# Side-chain changes at a nanobody interface with ketohydroxyglutarate aldolase

The target is ketohydroxyglutarate aldolase from Cyanobacteriota.

Target sequence: MSEVNLSVLVKDQYRERILEVVAALQADGMKVEQLMEQIGVIAGSIDSTKLAGIERIEGVSAVELAQGYQLEPPTSEIQ

Starting nanobody, numbered sequentially along the chain: EVQLVESGGGLVQPGGSLTLSCAASGFISSNSIMAWYRQAPGKKRELVAAIISESLIFYMDSVKGRFTISRDNAKNSVYLQMNSLRAEDTAVYYCARFASSSKLFDSWGQGTLVTVSS

This is the structural model for those sequences.
């Protein structure tokens, strides 16, 4: 298992409801470490196996990954 | 349903202090985010402070260092300690709860009025 750092951008129309988005992120396993409320960004970490669920949360506009010690992105698995 | 009741507002001079309290009428999950909002006449409601998790507390920039949010789980209560109050802190203050499965954005109390005036 590995944790990844990420930033979540909140859709503009959800900015007044940003804590609702934060609550949903935490329920899906994100450890929220910073709330940049004025720009609509939520930063933290998550187990990489739970990352796909984050992208589906209502109010999430984008998810950006930050890798502190990894120089290459993970390769896709063949199914 | 959880009901939230704010108290502790009043008239205070600039530089003074107040403690706001928010009592909940039911159980509040440790997963719930607890927050204080405020709204001054003619202005948008703004997020003042929130206990997001056991390790993360949010404060808006203008209140950092002056306001402290806390909670007492045994009393099912949340507090906002407000120090070094300024005229621009005058507003109705609202307590709110956010849970992952809820549409509780519209579920805040009636608010408590804080007036900072000399």
């Amino acid at each position: 298992m590995s944790e990844v750092n990420l930033s979540v951008l909140v859709k503009d129309q959800y900015r007044e409801r940003i804590l609702e988005v934060v609550a949903a992120l935490q329920a899906d396993g994100m450890k929220v470490e910073q709330l940049m409320e004025q720009i609509g960004v939520i930063a933290g970490s998550i187990d990489s196996t739970k990352l796909a669920g984050i992208e589906r949360i209502e109010g999430v506009s984008a998810v950006e990954l930050a890798q502190g010690y990894q120089l290459e992105p993970p390769t896709s698995e063949i199914q | 349903e959880v009901q939230l009741v704010e108290s502790g507002g009043g008239l205070v001079q600039p530089g003074g202090s107040l403690t706001l309290s928010c009592a909940a009428s039911g159980f509040i999950s440790s997963n719930s985010i607890m927050a204080w909002y405020r709204q001054a006449p003619g202005k948008k409601r703004e997020l003042v402070a929130a206990i997001i998790s056991e390790s993360l507390i949010f404060y808006m920039d203008s209140v950092k260092g002056r306001f402290t949010i806390s909670r007492d789980n045994a009393k099912n209560s949340v507090y906002l300690q407000m120090n070094s109050l300024r005229a621009e802190d005058t507003a109705v203050y609202y307590c709110a709860r956010f849970a992952s499965s809820s549409k509780l954005f519209d579920s805040w109390g009636q608010g408590t009025l804080v007036t900072v005036s000399s």

All structures and outcomes here are computed from a structural model and, though plausible, have not been checked by experiment.

## Aromatic contacts in CDR3 and CDR2

The first design makes the change Phe98Trp in the starting nanobody, which serves as the template. Binder Phe98, in CDR3, rests against Leu19 and Glu20 on a target helix. Predicted affinity is much lower. The model cannot place the variant reliably; the larger indole may not fit where the phenyl ring sits.

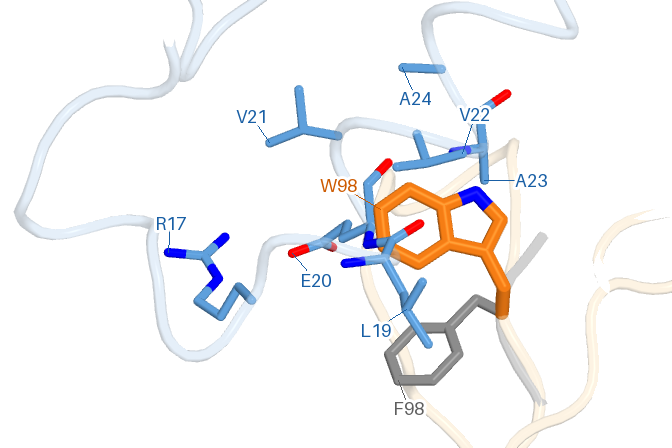
Phe98Trp overlaid on the template's pose near target Leu19, Glu20 and Ala23, with the old side chain gray, the new one orange and target residues blue. Dashes in these pictures mark polar contacts in a single prediction; the text follows the consensus of the predictions, so the two can differ.

Ser32Thr and Phe58Asn come next. Binder Ser32, in CDR1, has no consistent contact, while Phe58, in CDR2, lies against target Leu35 and Glu37. This design is predicted to bind far more weakly. No dependable binding mode emerges, and the pair alone does not show which change is responsible.

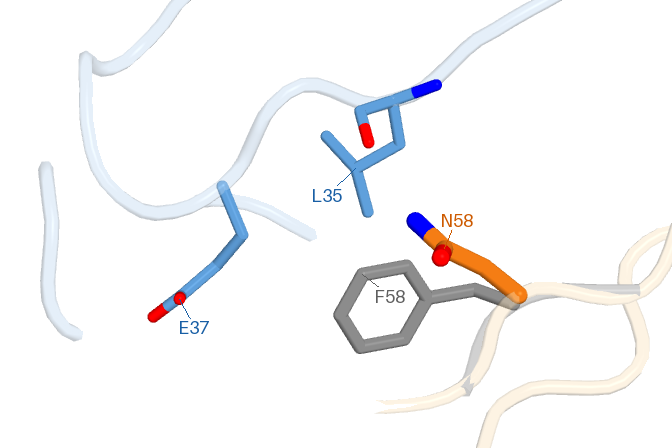
Phe58Asn overlaid on the template's pose, with target Leu35 and Glu37.

Phe58Asn is then made alone, removing the same ring from target Leu35 and Glu37. Predicted affinity is lower. Asn58 keeps the Leu35 contact but not that with Glu37, which binder Leu47 now touches. A small amide probably covers this surface less well than a ring. The milder loss suggests that Ser32Thr adds to the damage in the preceding pair.

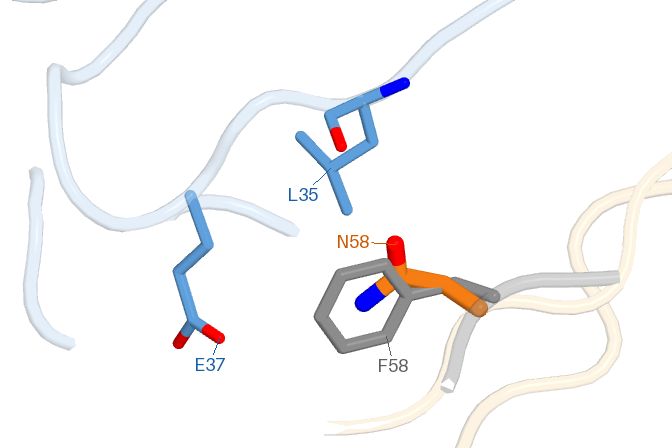
Phe58Asn beside target Leu35 and Glu37.

## CDR2 and its neighbouring loops

Ala50Trp and Phe98Met alter binder residues that both touch target Leu19, with Phe98 also reaching Glu20. The result is a much lower predicted affinity, with no well-defined complex. Tryptophan may overfill the space beside Leu19, although losing the ring at binder position 98 could also matter.

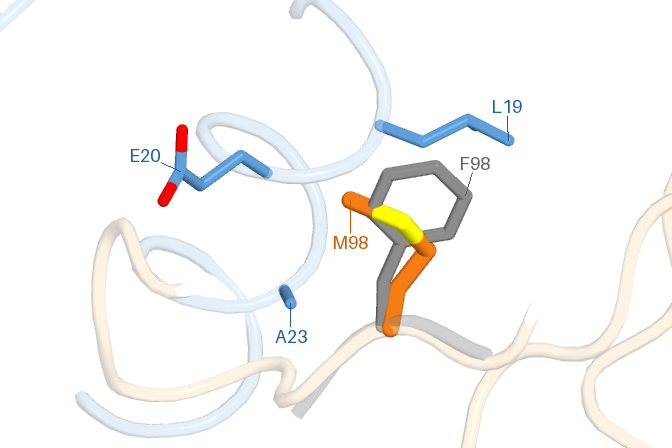
Phe98Met overlaid on the template's pose, with target Leu19, Glu20 and Ala23.

Asn31Gly in CDR1 and Ser53Leu in CDR2 replace small polar residues that only graze target Gln26. The nanobody is predicted to bind much more weakly. Its placement becomes uncertain, and such light original contacts do not explain the loss. Glycine might loosen CDR1, or leucine might disturb CDR2.

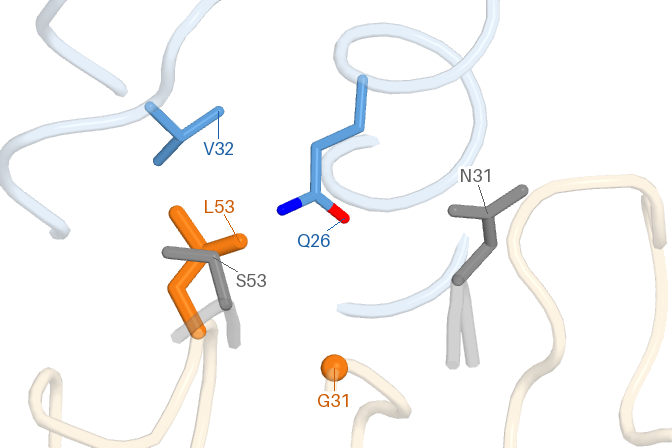
Ser53Leu and Asn31Gly, with target Gln26 and Val32.

The next design combines Ala50Tyr and Ser55Tyr in CDR2. Ala50 meets target Leu19, whereas Ser55 has no lasting contact. Predicted affinity is far lower, and the model settles on no clear arrangement. Crowding at binder position 50 would fit both the tyrosine and tryptophan results, but neither change is tested alone.

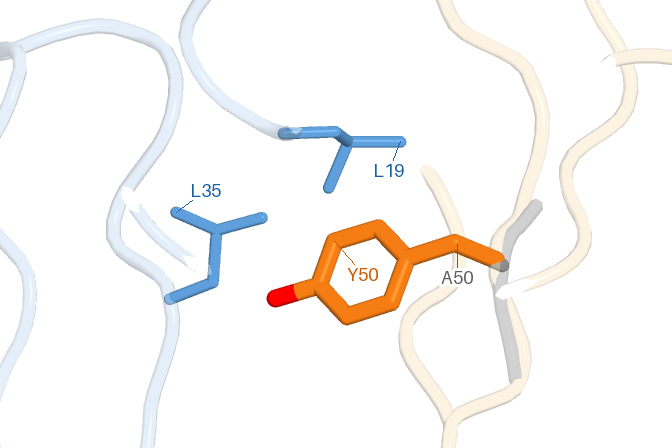
Ala50Tyr overlaid on the template's pose, with target Leu19 and Leu35.

Phe58Leu and Phe105Glu remove binder rings that lie, respectively, on target Leu35 and Glu37 and on target Arg17. The design is predicted to bind more weakly. Leu58 retains only Leu35, Glu105 forms no steady contact, even with the oppositely charged Arg17, and binder Ile33 loses target Leu19. As with asparagine, reduced coverage at position 58 is a plausible cause, though the glutamate may contribute.

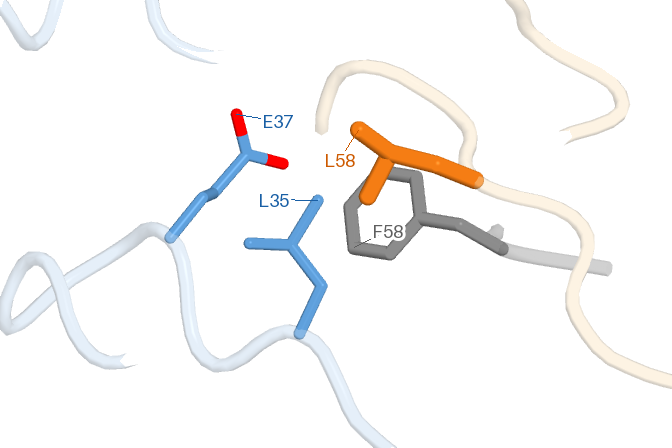
Phe58Leu beside target Leu35 and Glu37.

Ile33Thr is paired with Ser53Gly. Binder Ile33 sits on target Leu19, Val22 and Ala23, a hydrophobic face of the helix, while Ser53 brushes target Gln26. Predicted affinity is much lower, and no reliable complex forms in the model. Threonine offers less nonpolar surface and glycine frees the backbone, so either could be responsible.

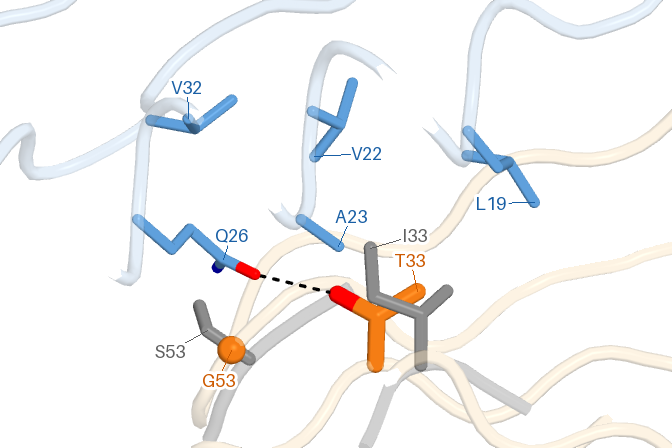
Ile33Thr and Ser53Gly, with target Leu19, Val22, Ala23, Gln26 and Val32.

## The CDR3 loop

Phe105Asn replaces the binder ring that leans on target Arg17. This design is predicted to bind more tightly and becomes the template. Asn105 only skims target Glu20, so direct contacts do not explain the gain. A small neutral polar residue may suit the loop here, without the charge that glutamate would bring near Glu20.

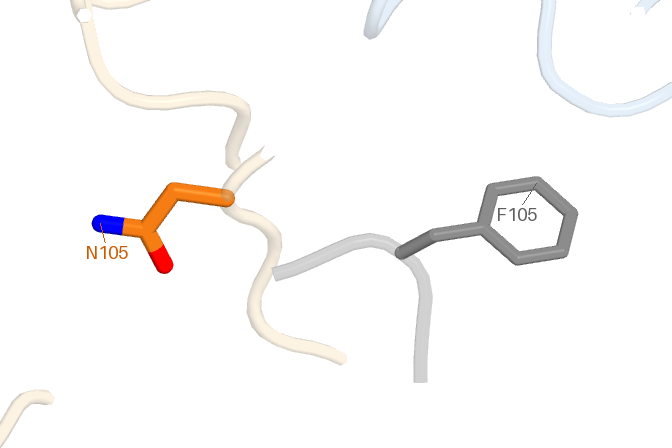
Phe105Asn, with the earlier binder overlaid on the new pose and no target residue close enough to draw.

On this template, Ser102Asp alters a serine in slight contact with target Ala24 and Ala27. Predicted affinity is essentially unchanged, and the change is not kept. Asp102 finds no consistent partner, suggesting that the serine's contacts contribute little.

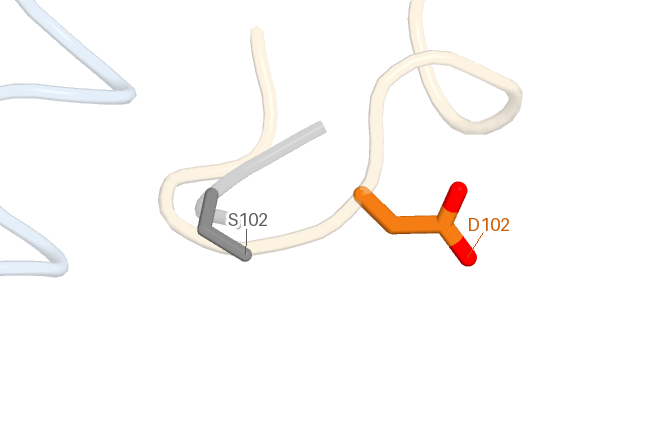
Ser102Asp, with the earlier binder overlaid on the new pose and no target residue within drawing range.

Ser102His changes the same serine, together with Leu104Tyr at a binder leucine that touches target Tyr14, Glu20 and Glu58. Predicted affinity is higher, and both changes join Phe105Asn in the template. His102 lies against target Ala27 and hydrogen-bonds to Asp28, while binder Ser100 now contacts and hydrogen-bonds to target Gln26. Tyr104 has no stable contact. CDR3 appears to trade the leucine's contacts for a polar hold on the end of the helix, where histidine can donate a hydrogen bond that a charged aspartate cannot. Neither change can be credited separately.

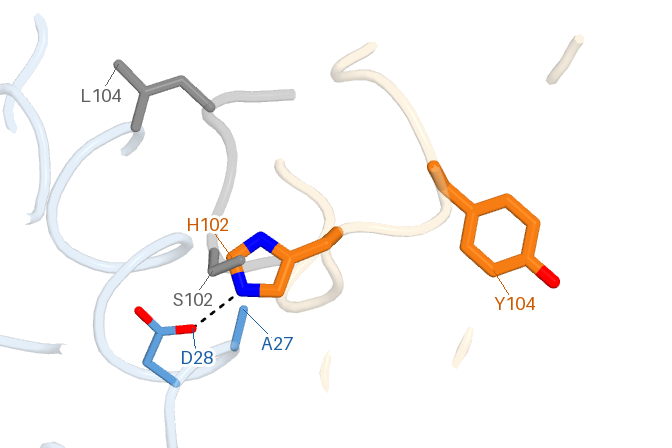
Leu104Tyr and Ser102His near target Ala27 and Asp28, with the earlier binder overlaid on the new pose.

## Along the target helix and adjoining strand

Ile33Ser and His102Asn replace the binder's isoleucine on target Leu19, Val22 and Ala23 and its histidine on target Ala27 and Asp28. The variant is predicted to bind far more weakly than the template. Its position on the target is unresolved. Serine probably leaves the hydrophobic face uncovered, and asparagine may not reproduce the histidine's contacts.

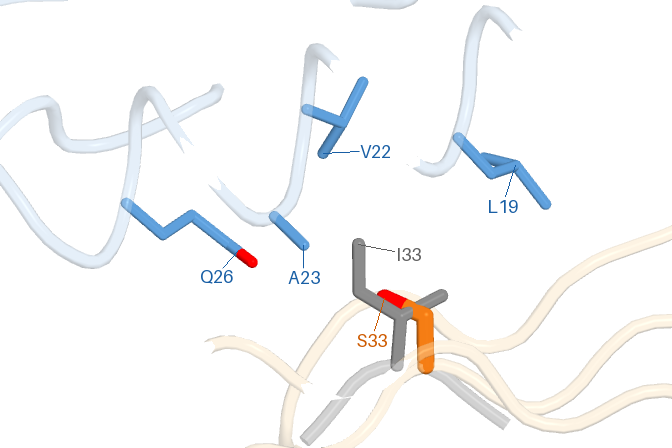
Ile33Ser, with target Leu19, Val22, Ala23 and Gln26.

Phe98Trp is now made in the current template, where Phe98 still meets target Leu19 and Glu20. Predicted affinity is again much lower. Trp98 keeps those partners, but binder Ser100 loses its hold on target Gln26, and binder His102 no longer rests on target Ala27. The extra bulk seems to displace the rest of CDR3, so preserving a residue's own contacts is not enough.

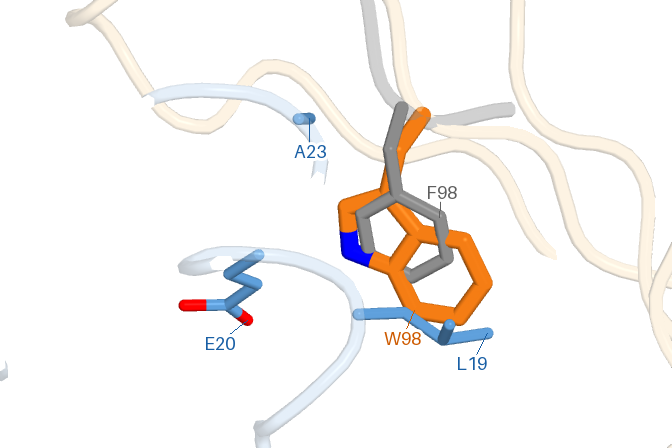
Phe98Trp beside target Leu19, Glu20 and Ala23.

Ile33Tyr and Phe58Arg change the binder's contacts with the helix face and with target Leu35 and Glu37, respectively. A far lower predicted affinity follows, without a trustworthy placement. Tyrosine may be too large against the helix, and arginine, although complementary in charge to Glu37, may replace the ring's nonpolar surface poorly.

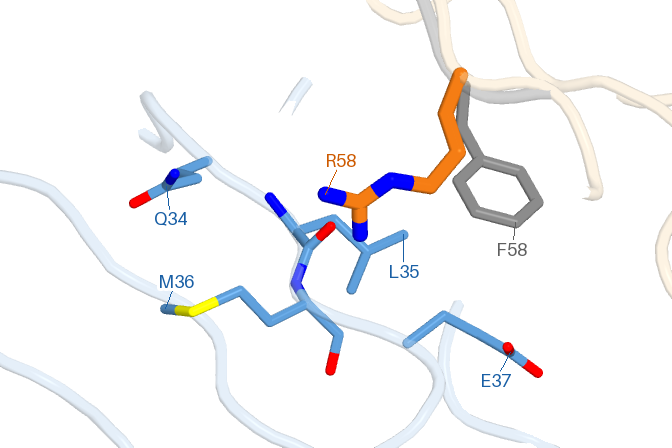
Phe58Arg overlaid on the template's pose, with target Gln34, Leu35, Met36 and Glu37.

Ser53Phe alters the CDR2 serine that lightly touches target Gln26 and Val32. The design is predicted to bind much more weakly, and its binding mode is uncertain. Together with the paired leucine and glycine changes, this suggests a site with little room that may also rely on serine for loop shape.

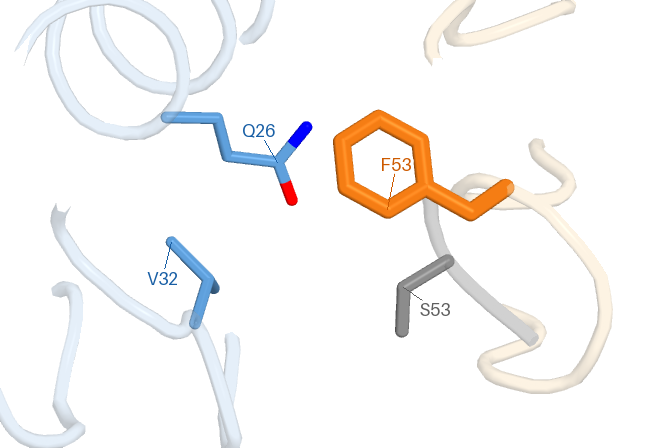
Ser53Phe overlaid on the template's pose, with target Gln26 and Val32.

Ala99Tyr changes a CDR3 alanine that just reaches target Ala23. Predicted affinity is lower. Tyr99 engages Ala23 no more closely, while binder Ser100 loses target Gln26 and binder His102 loses target Ala27. As with Trp98, added bulk probably shifts the loop.

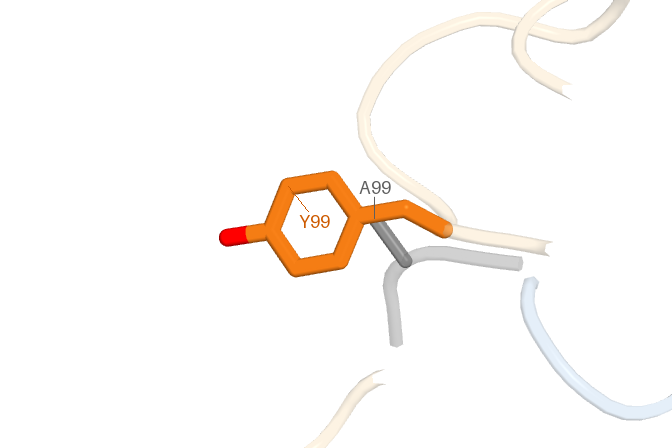
Ala99Tyr, with no target residue near enough to be shown.

## The interface as a whole

The best design carries Ser102His, Leu104Tyr and Phe105Asn. It is predicted to bind much more tightly than the starting nanobody, with moderate confidence in the modelled interface.

Final sequence: EVQLVESGGGLVQPGGSLTLSCAASGFISSNSIMAWYRQAPGKKRELVAAIISESLIFYMDSVKGRFTISRDNAKNSVYLQMNSLRAEDTAVYYCARFASSHKYNDSWGQGTLVTVSS

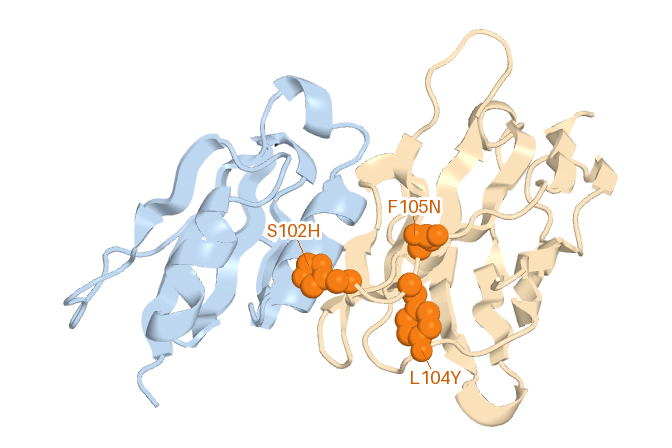
The final complex, with the target pale blue, the binder pale orange and side chains that differ from the start as orange spheres.

The predictions favor a snug hydrophobic enclosure for target Leu19, built from binder Ile33, Ala50, Ile52 and Phe98 with framework Tyr37 and Leu47. Beside it, binder Leu56 covers target Val32 to Gln34, and binder Phe58 spans target Leu35 and Glu37. The preferred side chains appear to be aliphatic at position 33, small at 50, and phenylalanine at 58 and 98, although the evidence at 33 and 50 comes only from paired changes.

Around this core, the predictions favor polar residues: binder Ser100 and His102 hydrogen-bonding to target Gln26 and Asp28, and asparagine over phenylalanine at 105. Binder Lys44 forms a salt bridge with target Glu16, while binder Asp106 lies near the like-charged target Glu20; neither position is tested.

The predictions argue against adding bulk at binder positions 50, 53, 98 and 99, exchanging Ile33 for polar or larger residues, and giving up the ring at 58.